# Mutating a minibinder against 8-oxo-dGTP diphosphatase

The target was 8-oxo-dGTP diphosphatase from Alphaproteobacteria, an enzyme that breaks down an oxidized nucleotide before it can be built into DNA. The site spanned several beta strands and the loops and helices around them.

Target sequence: MSGKVLLVVAAAIFNEDGDILLAQRPEGKSMAGLWEFPGGKLEAGERPEEALCRELKEELQISVDPAAIRPITFASFGYPDFHLLMPLYEVRDWQGELAGLEGQEIAWVKPAELGRYEAPPADIPLFDELALRY

Starting minibinder, 88 residues: QNYYVMLSPGNPYYAAFMRFYDLLVKLQFDGENGELDDDEFEDIIEQAEDLYEEVMEDEDLSEALRENFAIMYRAAQYLRRQYRRRRQ

Predicted starting complex, target first:
Amino acid sequence: MSGKVLLVVAAAIFNEDGDILLAQRPEGKSMAGLWEFPGGKLEAGERPEEALCRELKEELQISVDPAAIRPITFASFGYPDFHLLMPLYEVRDWQGELAGLEGQEIAWVKPAELGRYEAPPADIPLFDELALRY
Amino acid sequence: QNYYVMLSPGNPYYAAFMRFYDLLVKLQFDGENGELDDDEFEDIIEQAEDLYEEVMEDEDLSEALRENFAIMYRAAQYLRRQYRRRRQ
């Protein structure tokens, strides 16, 4: 019996051209080399929007107003050992110069081309959805 | 047996999903940090139970959504067991 859940949050960050930011998981991490939406686990006392803003500052050097982010979808995905629960938010405005601070590569990807990037299992349906929607 | 769903904000069950998610966050993190006494923790569990019962009464709820609400409800019960174990 598994009741374990992983409570995470992620962002689809759009630039002015409408491209979406992907970050490549660095060497030494599980699923190294796969491309994913930036984000991470919630911490104590955080709402999802607060956690997202903290993660984006830590990972990408950008500041995002929590009031300016918008929900896109909520993904629920079963892995063998736990179940992932992940709200995905739209981010179109930020302050600071966006850069991969944790050794990850980044790429700006046209929505229609998301499917060309190898992704974790939970992100694949989200790539497909965003390719259709945007 | 992949119980995958995606819910947009326009979906009538999106708010229920987000509320359940918020309850799980409180149970997991506030419960682990000692921010909740026993009564407060059990009150959050009761809120999750009430939400679960409310959504499961909807005859139009899809099988995928039923399974996903059941997953979140089981997660709440798992966290309840972990909480009670720590208090023994």

All structures and binding changes described here were computed, and none was measured.

At the start, the binder's strand formed backbone hydrogen bonds with target F74 and S76. Its first helix covered a hydrophobic patch made of target L7, L42, P48, F74, L85 and P87, while its third helix reached target V5, H83 and their neighbours. Each variant was made from, and compared with, the best design so far, called the parent.

## Y to M at position 4, M to Q at position 6

The predicted binding call for this pair was essentially no change, so the parent stayed. On the binder's strand, Y4 had touched target A75, F77 and P125, whereas methionine reached only P125. Binder M6 had rested against target P125, L126 and E129, while the more polar glutamine merely grazed T73 and E129. The thinner packing did not explain the even result.

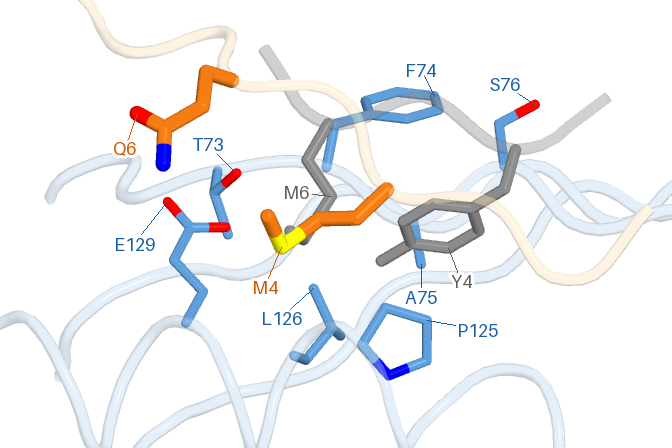
Y to M at position 4 and M to Q at position 6, with old side chains gray, new ones orange, and target residues including T73, A75, P125 and E129 blue. These views use one predicted model apiece and draw its polar contacts as dashes; the description keeps to bonds found in a majority of the models.

## F to Y at position 29

Model output for this mutation showed practically unaltered binding, and it was not kept. In the binder's first helix, F29 had lain against the target loop of L42, E43 and A44. Tyrosine kept those contacts and also reached target L7. The loop apparently accepted the added hydroxyl without profiting from it.

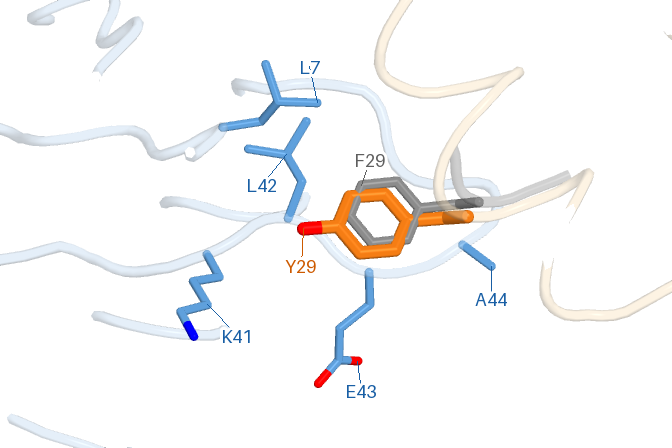
F to Y at position 29, beside target L7, L42, E43 and A44.

## A to L at position 75, Y to L at position 78

Grafting these mutations onto the parent loosened its predicted grip, and both were dropped. In the binder's third helix, L75 kept alanine's contact with target V5 and added H83. Binder Y78 had covered target G3 and K4, but leucine reached only G3. Losing the broad ring or crowding position 75 could each have been responsible.

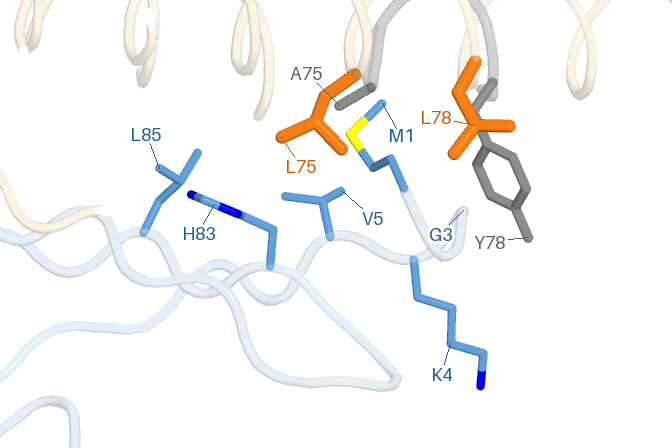
A to L at position 75 and Y to L at position 78, near target G3, K4, V5 and H83.

## L to V at position 7, Y to F at position 21

I'd call this pair a predicted winner, and it became the parent. Binder Y21, in the first helix, had sat among target L7, L42, P48, F74, L85 and P87 and hydrogen-bonded to the backbone of V8. Phenylalanine kept the packing without that bond. Burying a hydroxyl means stripping away its water, a cost the bond may not have repaid.

On the strand, binder V7 kept the backbone pairing with target F74 but lost leucine's backbone bond to T73. Binder Y3 gained a backbone bond with target G78. Neither mutation could be credited alone.

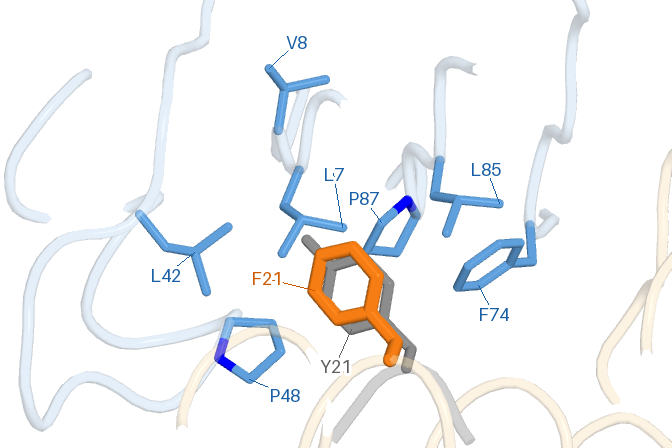
Y to F at position 21, among target L7, V8, L42, P48, F74, L85 and P87.

## M to F at position 18, F to L at position 29

With these mutations, the binder's modelled hold was looser, and the parent stayed. Both lay in the first helix. Binder M18 had touched target F74 and P87, while the stiffer phenylalanine met P71 and P87. Binder L29 kept target L42 and A44 but lost the parent's contacts with L7 and E43. The backbone bonds to target S76 and G78 also disappeared, suggesting that repacking the helix had disturbed the strand.

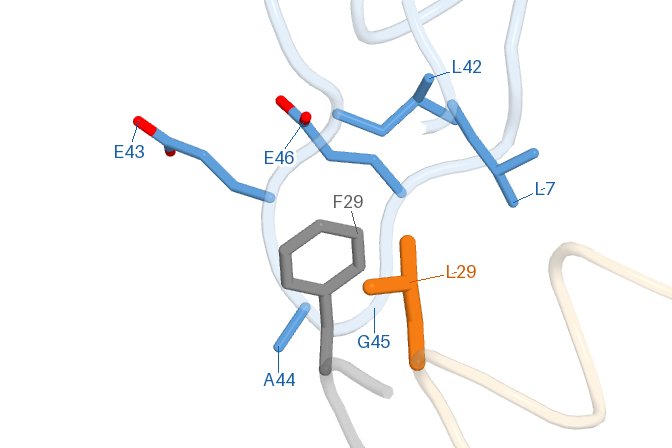
F to L at position 29, beside target L7, L42, E43 and A44.

## V to K at position 5, F to M at position 21

The computed binding call for this pair was a large loss, and it was discarded. Binder V5 had paired with the backbone of target S76, but lysine made no lasting contact. Binder M21 stayed on the hydrophobic patch yet lost target L42 and P48. Lysine favors strands less than valine does, and methionine lacks a ring's breadth, so both pairing and packing may have suffered.

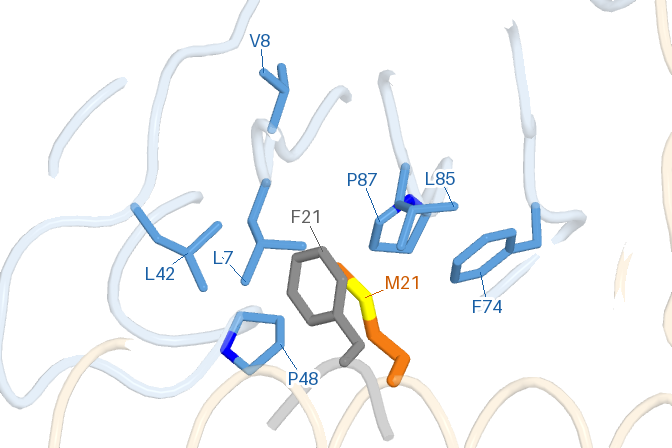
F to M at position 21, with target L7, L42, P48, F74, L85 and P87.

## P to V at position 9, F to I at position 29

Model output for these mutations showed improved binding, and both were carried forward. Binder P9, just past the strand, had rested on target P71. Valine kept that contact and added a backbone hydrogen bond with target I72. Proline has no backbone NH to donate, so replacing it plausibly extended the pairing.

Binder I29 held target L42, E43 and A44 while giving up L7, and binder Y14 gained target P71 and T73. The separate effects of the mutations remained unknown.

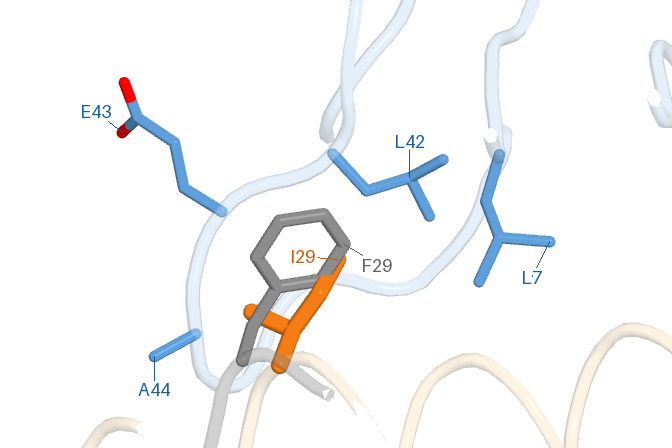
F to I at position 29, next to target L7, L42, E43 and A44.

## F to I at position 17

Grafting this mutation onto the parent improved its predicted grip, making this variant the new parent. Both side chains reached from the binder's first helix to target F74. Elsewhere, binder Y3 gained packing with target S76 and H83, and binder V9 with target I72, while binder S8 lost hydrogen bonds to target T73 and R133. The smaller side chain may have let the binder settle more comfortably along the target strand.

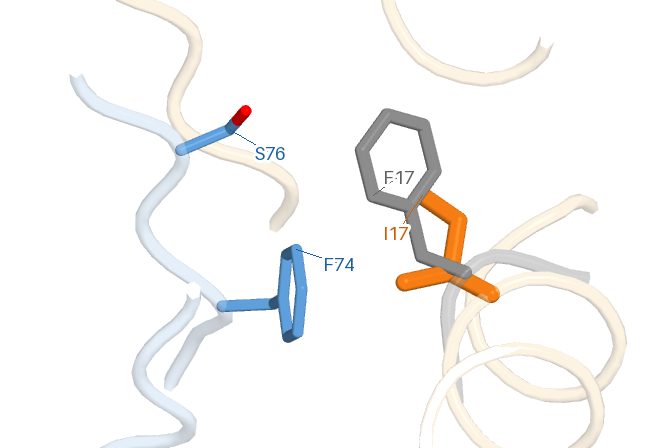
F to I at position 17, near target F74 and S76.

## I to Y at position 71

I'd call this mutation a predicted loser, and it was left behind. From the binder's third helix, both isoleucine and tyrosine leaned on target H83. Binder S8 even regained hydrogen bonds to target T73 and R133, so the contacts did not explain the loss.

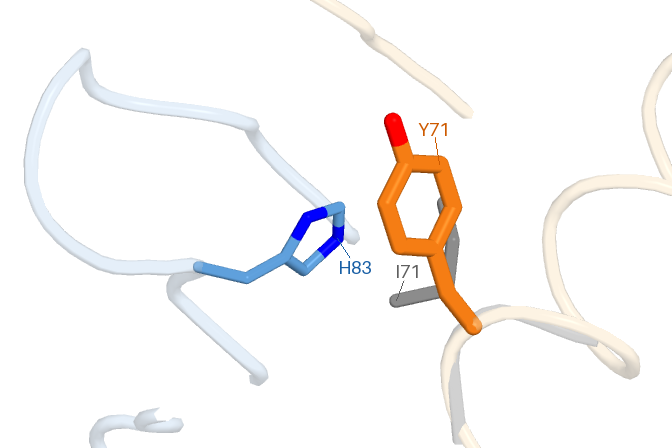
I to Y at position 71, beside target H83.

## M to V at position 6

After this mutation, the modelled hold was neither clearly tighter nor looser, and methionine stayed. Binder V6 kept target T73, P125 and L126 but no longer reached E129. A short, strand-friendly hydrophobic residue seemed sufficient here.

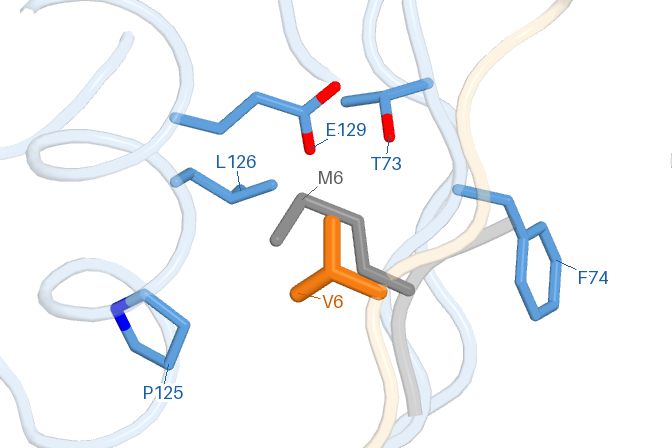
M to V at position 6, with target T73, P125, L126 and E129.

## I to Q at position 17, L to F at position 24

The predicted binding call for these first-helix mutations was a loss, and neither was kept. Binder Q17 still touched target F74, and binder F24 added target L85 to leucine's contact with L7. However, binder M18 lost target P87 and binder I29 lost target E43. A polar amide may have suited the greasy surface poorly, or the larger ring may have displaced the helix.

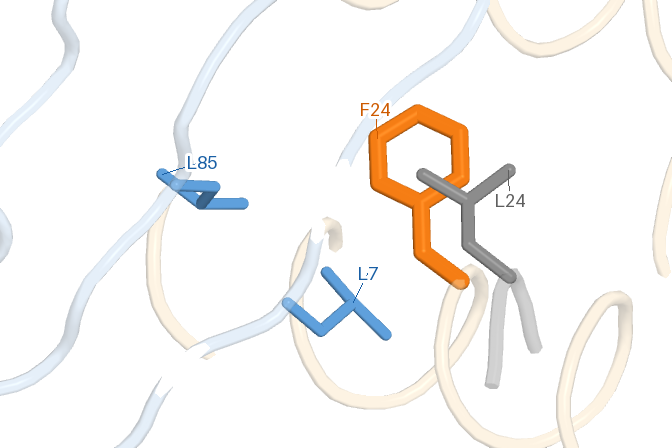
L to F at position 24, near target L7 and L85.

## Y to H at position 3, F to I at position 21

Model output for this pair showed severely impaired binding, so the parent remained. In the binder's opening loop, H3 kept the backbone bond with target G78 and the contact with H83, but lost S76. Binder I21 retained only target F74 and P87, abandoning L7, L42, P48 and L85. Binder L24 and Q28 also came off target L7. As with methionine earlier, an underfilled patch was the likely cause, although both variants carried another mutation.

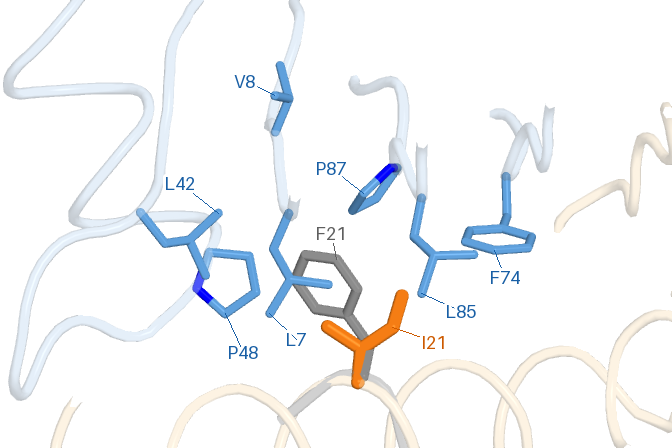
F to I at position 21, among target L7, L42, P48, F74, L85 and P87.

## A to R at position 70

Grafting this mutation onto the parent left its predicted grip about the same, and it was not adopted. Neither residue at this third-helix position made a persistent target contact, which probably explained why a long, charged side chain mattered so little.

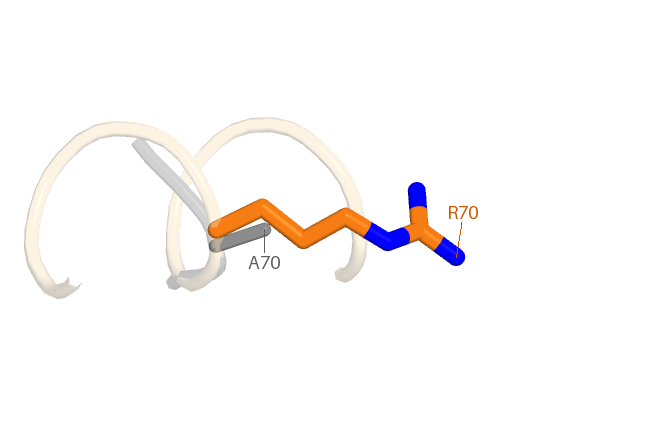
A to R at position 70, with no target residue close enough to be drawn.

## V to A at position 5

I'd call this mutation neutral for predicted binding, and valine stayed. Binder A5 preserved the backbone bond with target S76, which the lysine variant had lost. The pairing appeared to matter more than valine's bulk.

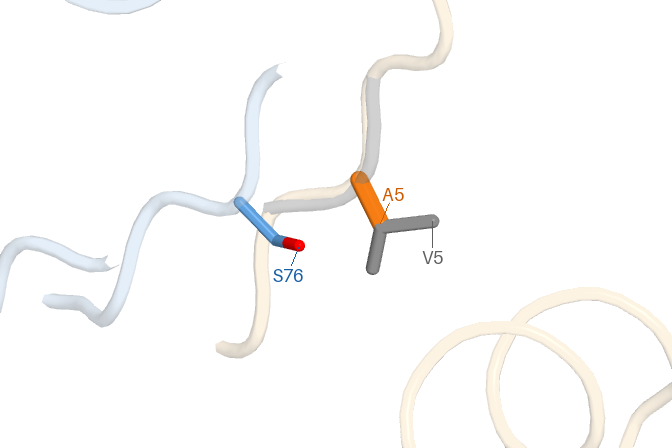
V to A at position 5, beside target S76.

## I to L at position 29

This mutation made the computed hold neither appreciably tighter nor looser, so isoleucine remained. Both isomers lay against target L42, E43 and A44. This hinted that the earlier loss involving leucine here owed more to M to F at position 18, though that variant had a different parent.

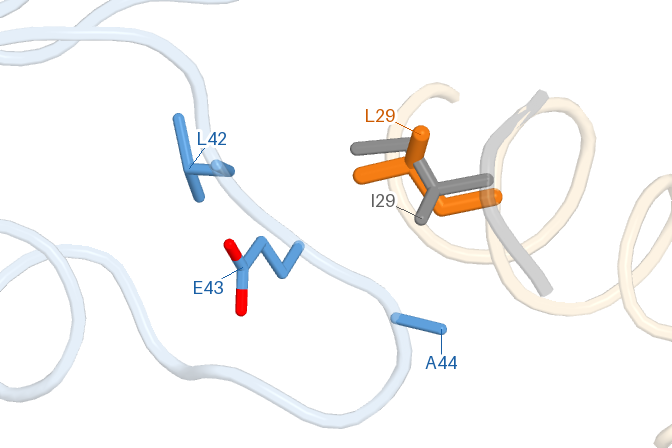
I to L at position 29, against target L42, E43 and A44.

## V to I at position 5, E to I at position 35

The modelled binding call for this pair was no real change, and the parent stayed. Binder I5, beta-branched like valine, maintained the backbone bond with target S76. In a binder loop, E35 had only brushed target A44, whereas isoleucine settled against it. That peripheral contact apparently added little.

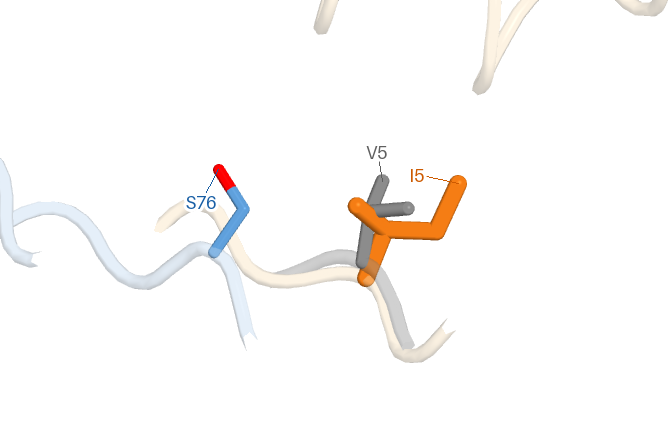
V to I at position 5, next to target S76.

## S to V at position 8, D to Y at position 30

Model output for these mutations showed impaired binding, and both were dropped. On the binder's strand, S8 had skimmed target I72, T73 and R133, while valine made a backbone bond to T73. In the first helix, binder D30 had touched target A44 and hydrogen-bonded to the backbone of G45. Tyrosine lay against both but lost the bond. A short polar side chain may have suited this loop better, though position 8 could also have contributed.

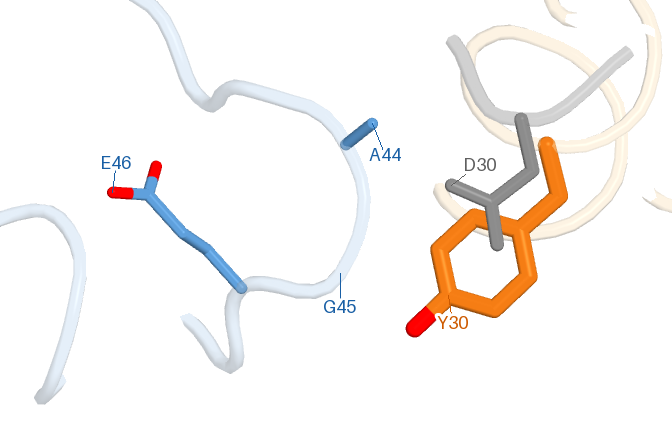
D to Y at position 30, beside target A44, G45 and E46.

## S to Y at position 8, Y to L at position 14

Grafting this pair onto the parent loosened its predicted grip, and it was set aside. Binder Y8 leaned on target R133, which serine had only grazed. In the first helix, binder Y14 had spanned target P71, T73 and F74, whereas leucine met I72 and T73. Binder V9 lost both its contact with target P71 and its backbone bond with I72, suggesting that this end of the pairing had frayed.

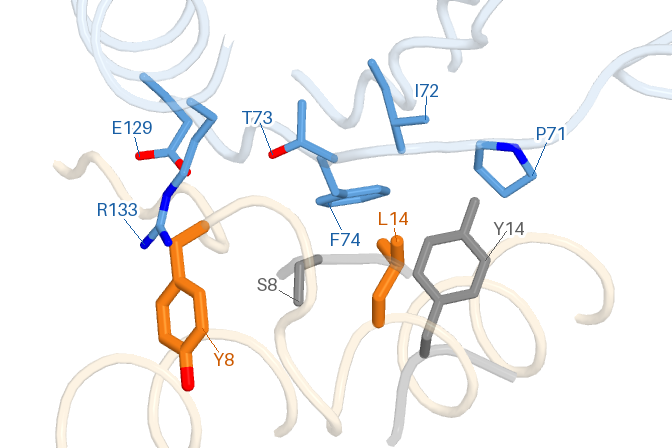
S to Y at position 8 and Y to L at position 14, near target P71, I72, T73, F74 and R133.

## N to Q at position 68, A to V at position 75

I'd call these third-helix mutations neutral for predicted binding, and the parent was retained. Binder Q68 kept asparagine's hydrogen bond to target S76, and binder V75 touched target V5 as alanine had. The slightly larger side chains seemed to do the same jobs, although contacts slipped elsewhere, including that of binder Y78 with target K4.

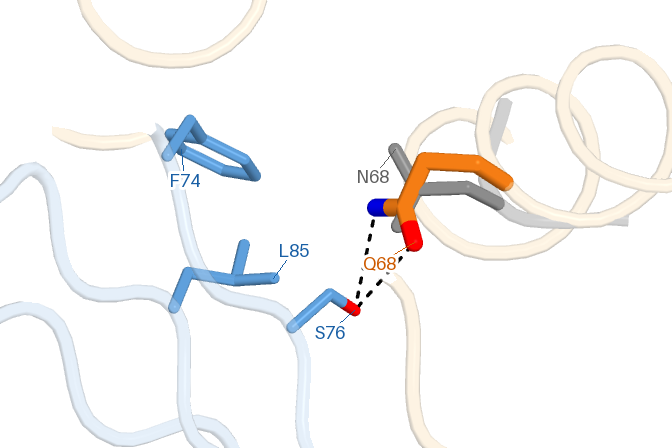
N to Q at position 68, with target F74, S76 and L85.

## The resulting design

The best design overall was the variant that introduced F to I at position 17. It also carried L to V at position 7, P to V at position 9, Y to F at position 21 and F to I at position 29. It was predicted to bind far better than the start, and its interface was modelled with confidence.

Final sequence: QNYYVMVSVGNPYYAAIMRFFDLLVKLQIDGENGELDDDEFEDIIEQAEDLYEEVMEDEDLSEALRENFAIMYRAAQYLRRQYRRRRQ

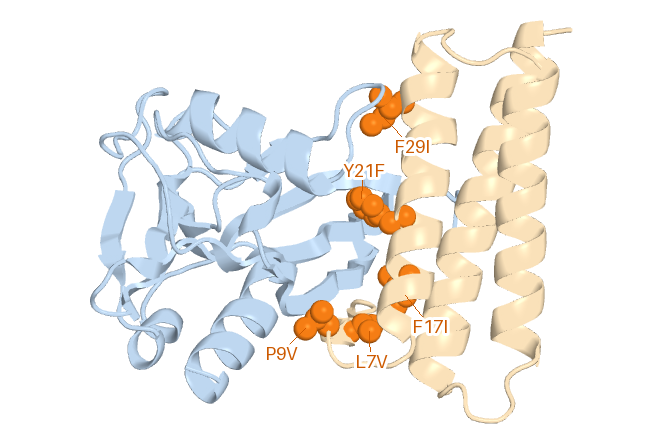
The whole final complex, with the target pale blue, the binder pale orange, and side chains that differ from the start as orange spheres.

## What this target wants from a binder

The predictions favored backbone pairing along target I72, F74, S76 and G78, supplied by binder positions 9, 7, 5 and 3. Valine at positions 7 and 9 appeared in improved variants, each time with a partner mutation. Position 5 accepted valine, alanine or isoleucine, and position 6 was also tolerant.

They also favored a hydrophobic first helix, with phenylalanine at position 21 spanning the patch around target L7, L42 and F74. Isoleucine was preferred to phenylalanine at position 17, the only gain traced to a single mutation. Position 29 took isoleucine or leucine about equally well. Binder Y14, M18, L24 and the hydrogen-bonding D30 completed this face, supported from the third helix by an amide at position 68, I71, a small residue at 75 and Y78.

The predictions most strongly disfavored variants that removed the ring at position 21, one of which also put lysine at position 5. Tyrosine at position 71 was unfavorable by itself. Paired mutations gave more tentative warnings against rings at positions 8, 18, 24 and 30, valine at 8, glutamine at 17, and leucine at 14, 75 and 78. Overall, the predictions favored intact strand pairing and a well-filled hydrophobic patch over extra bulk around them.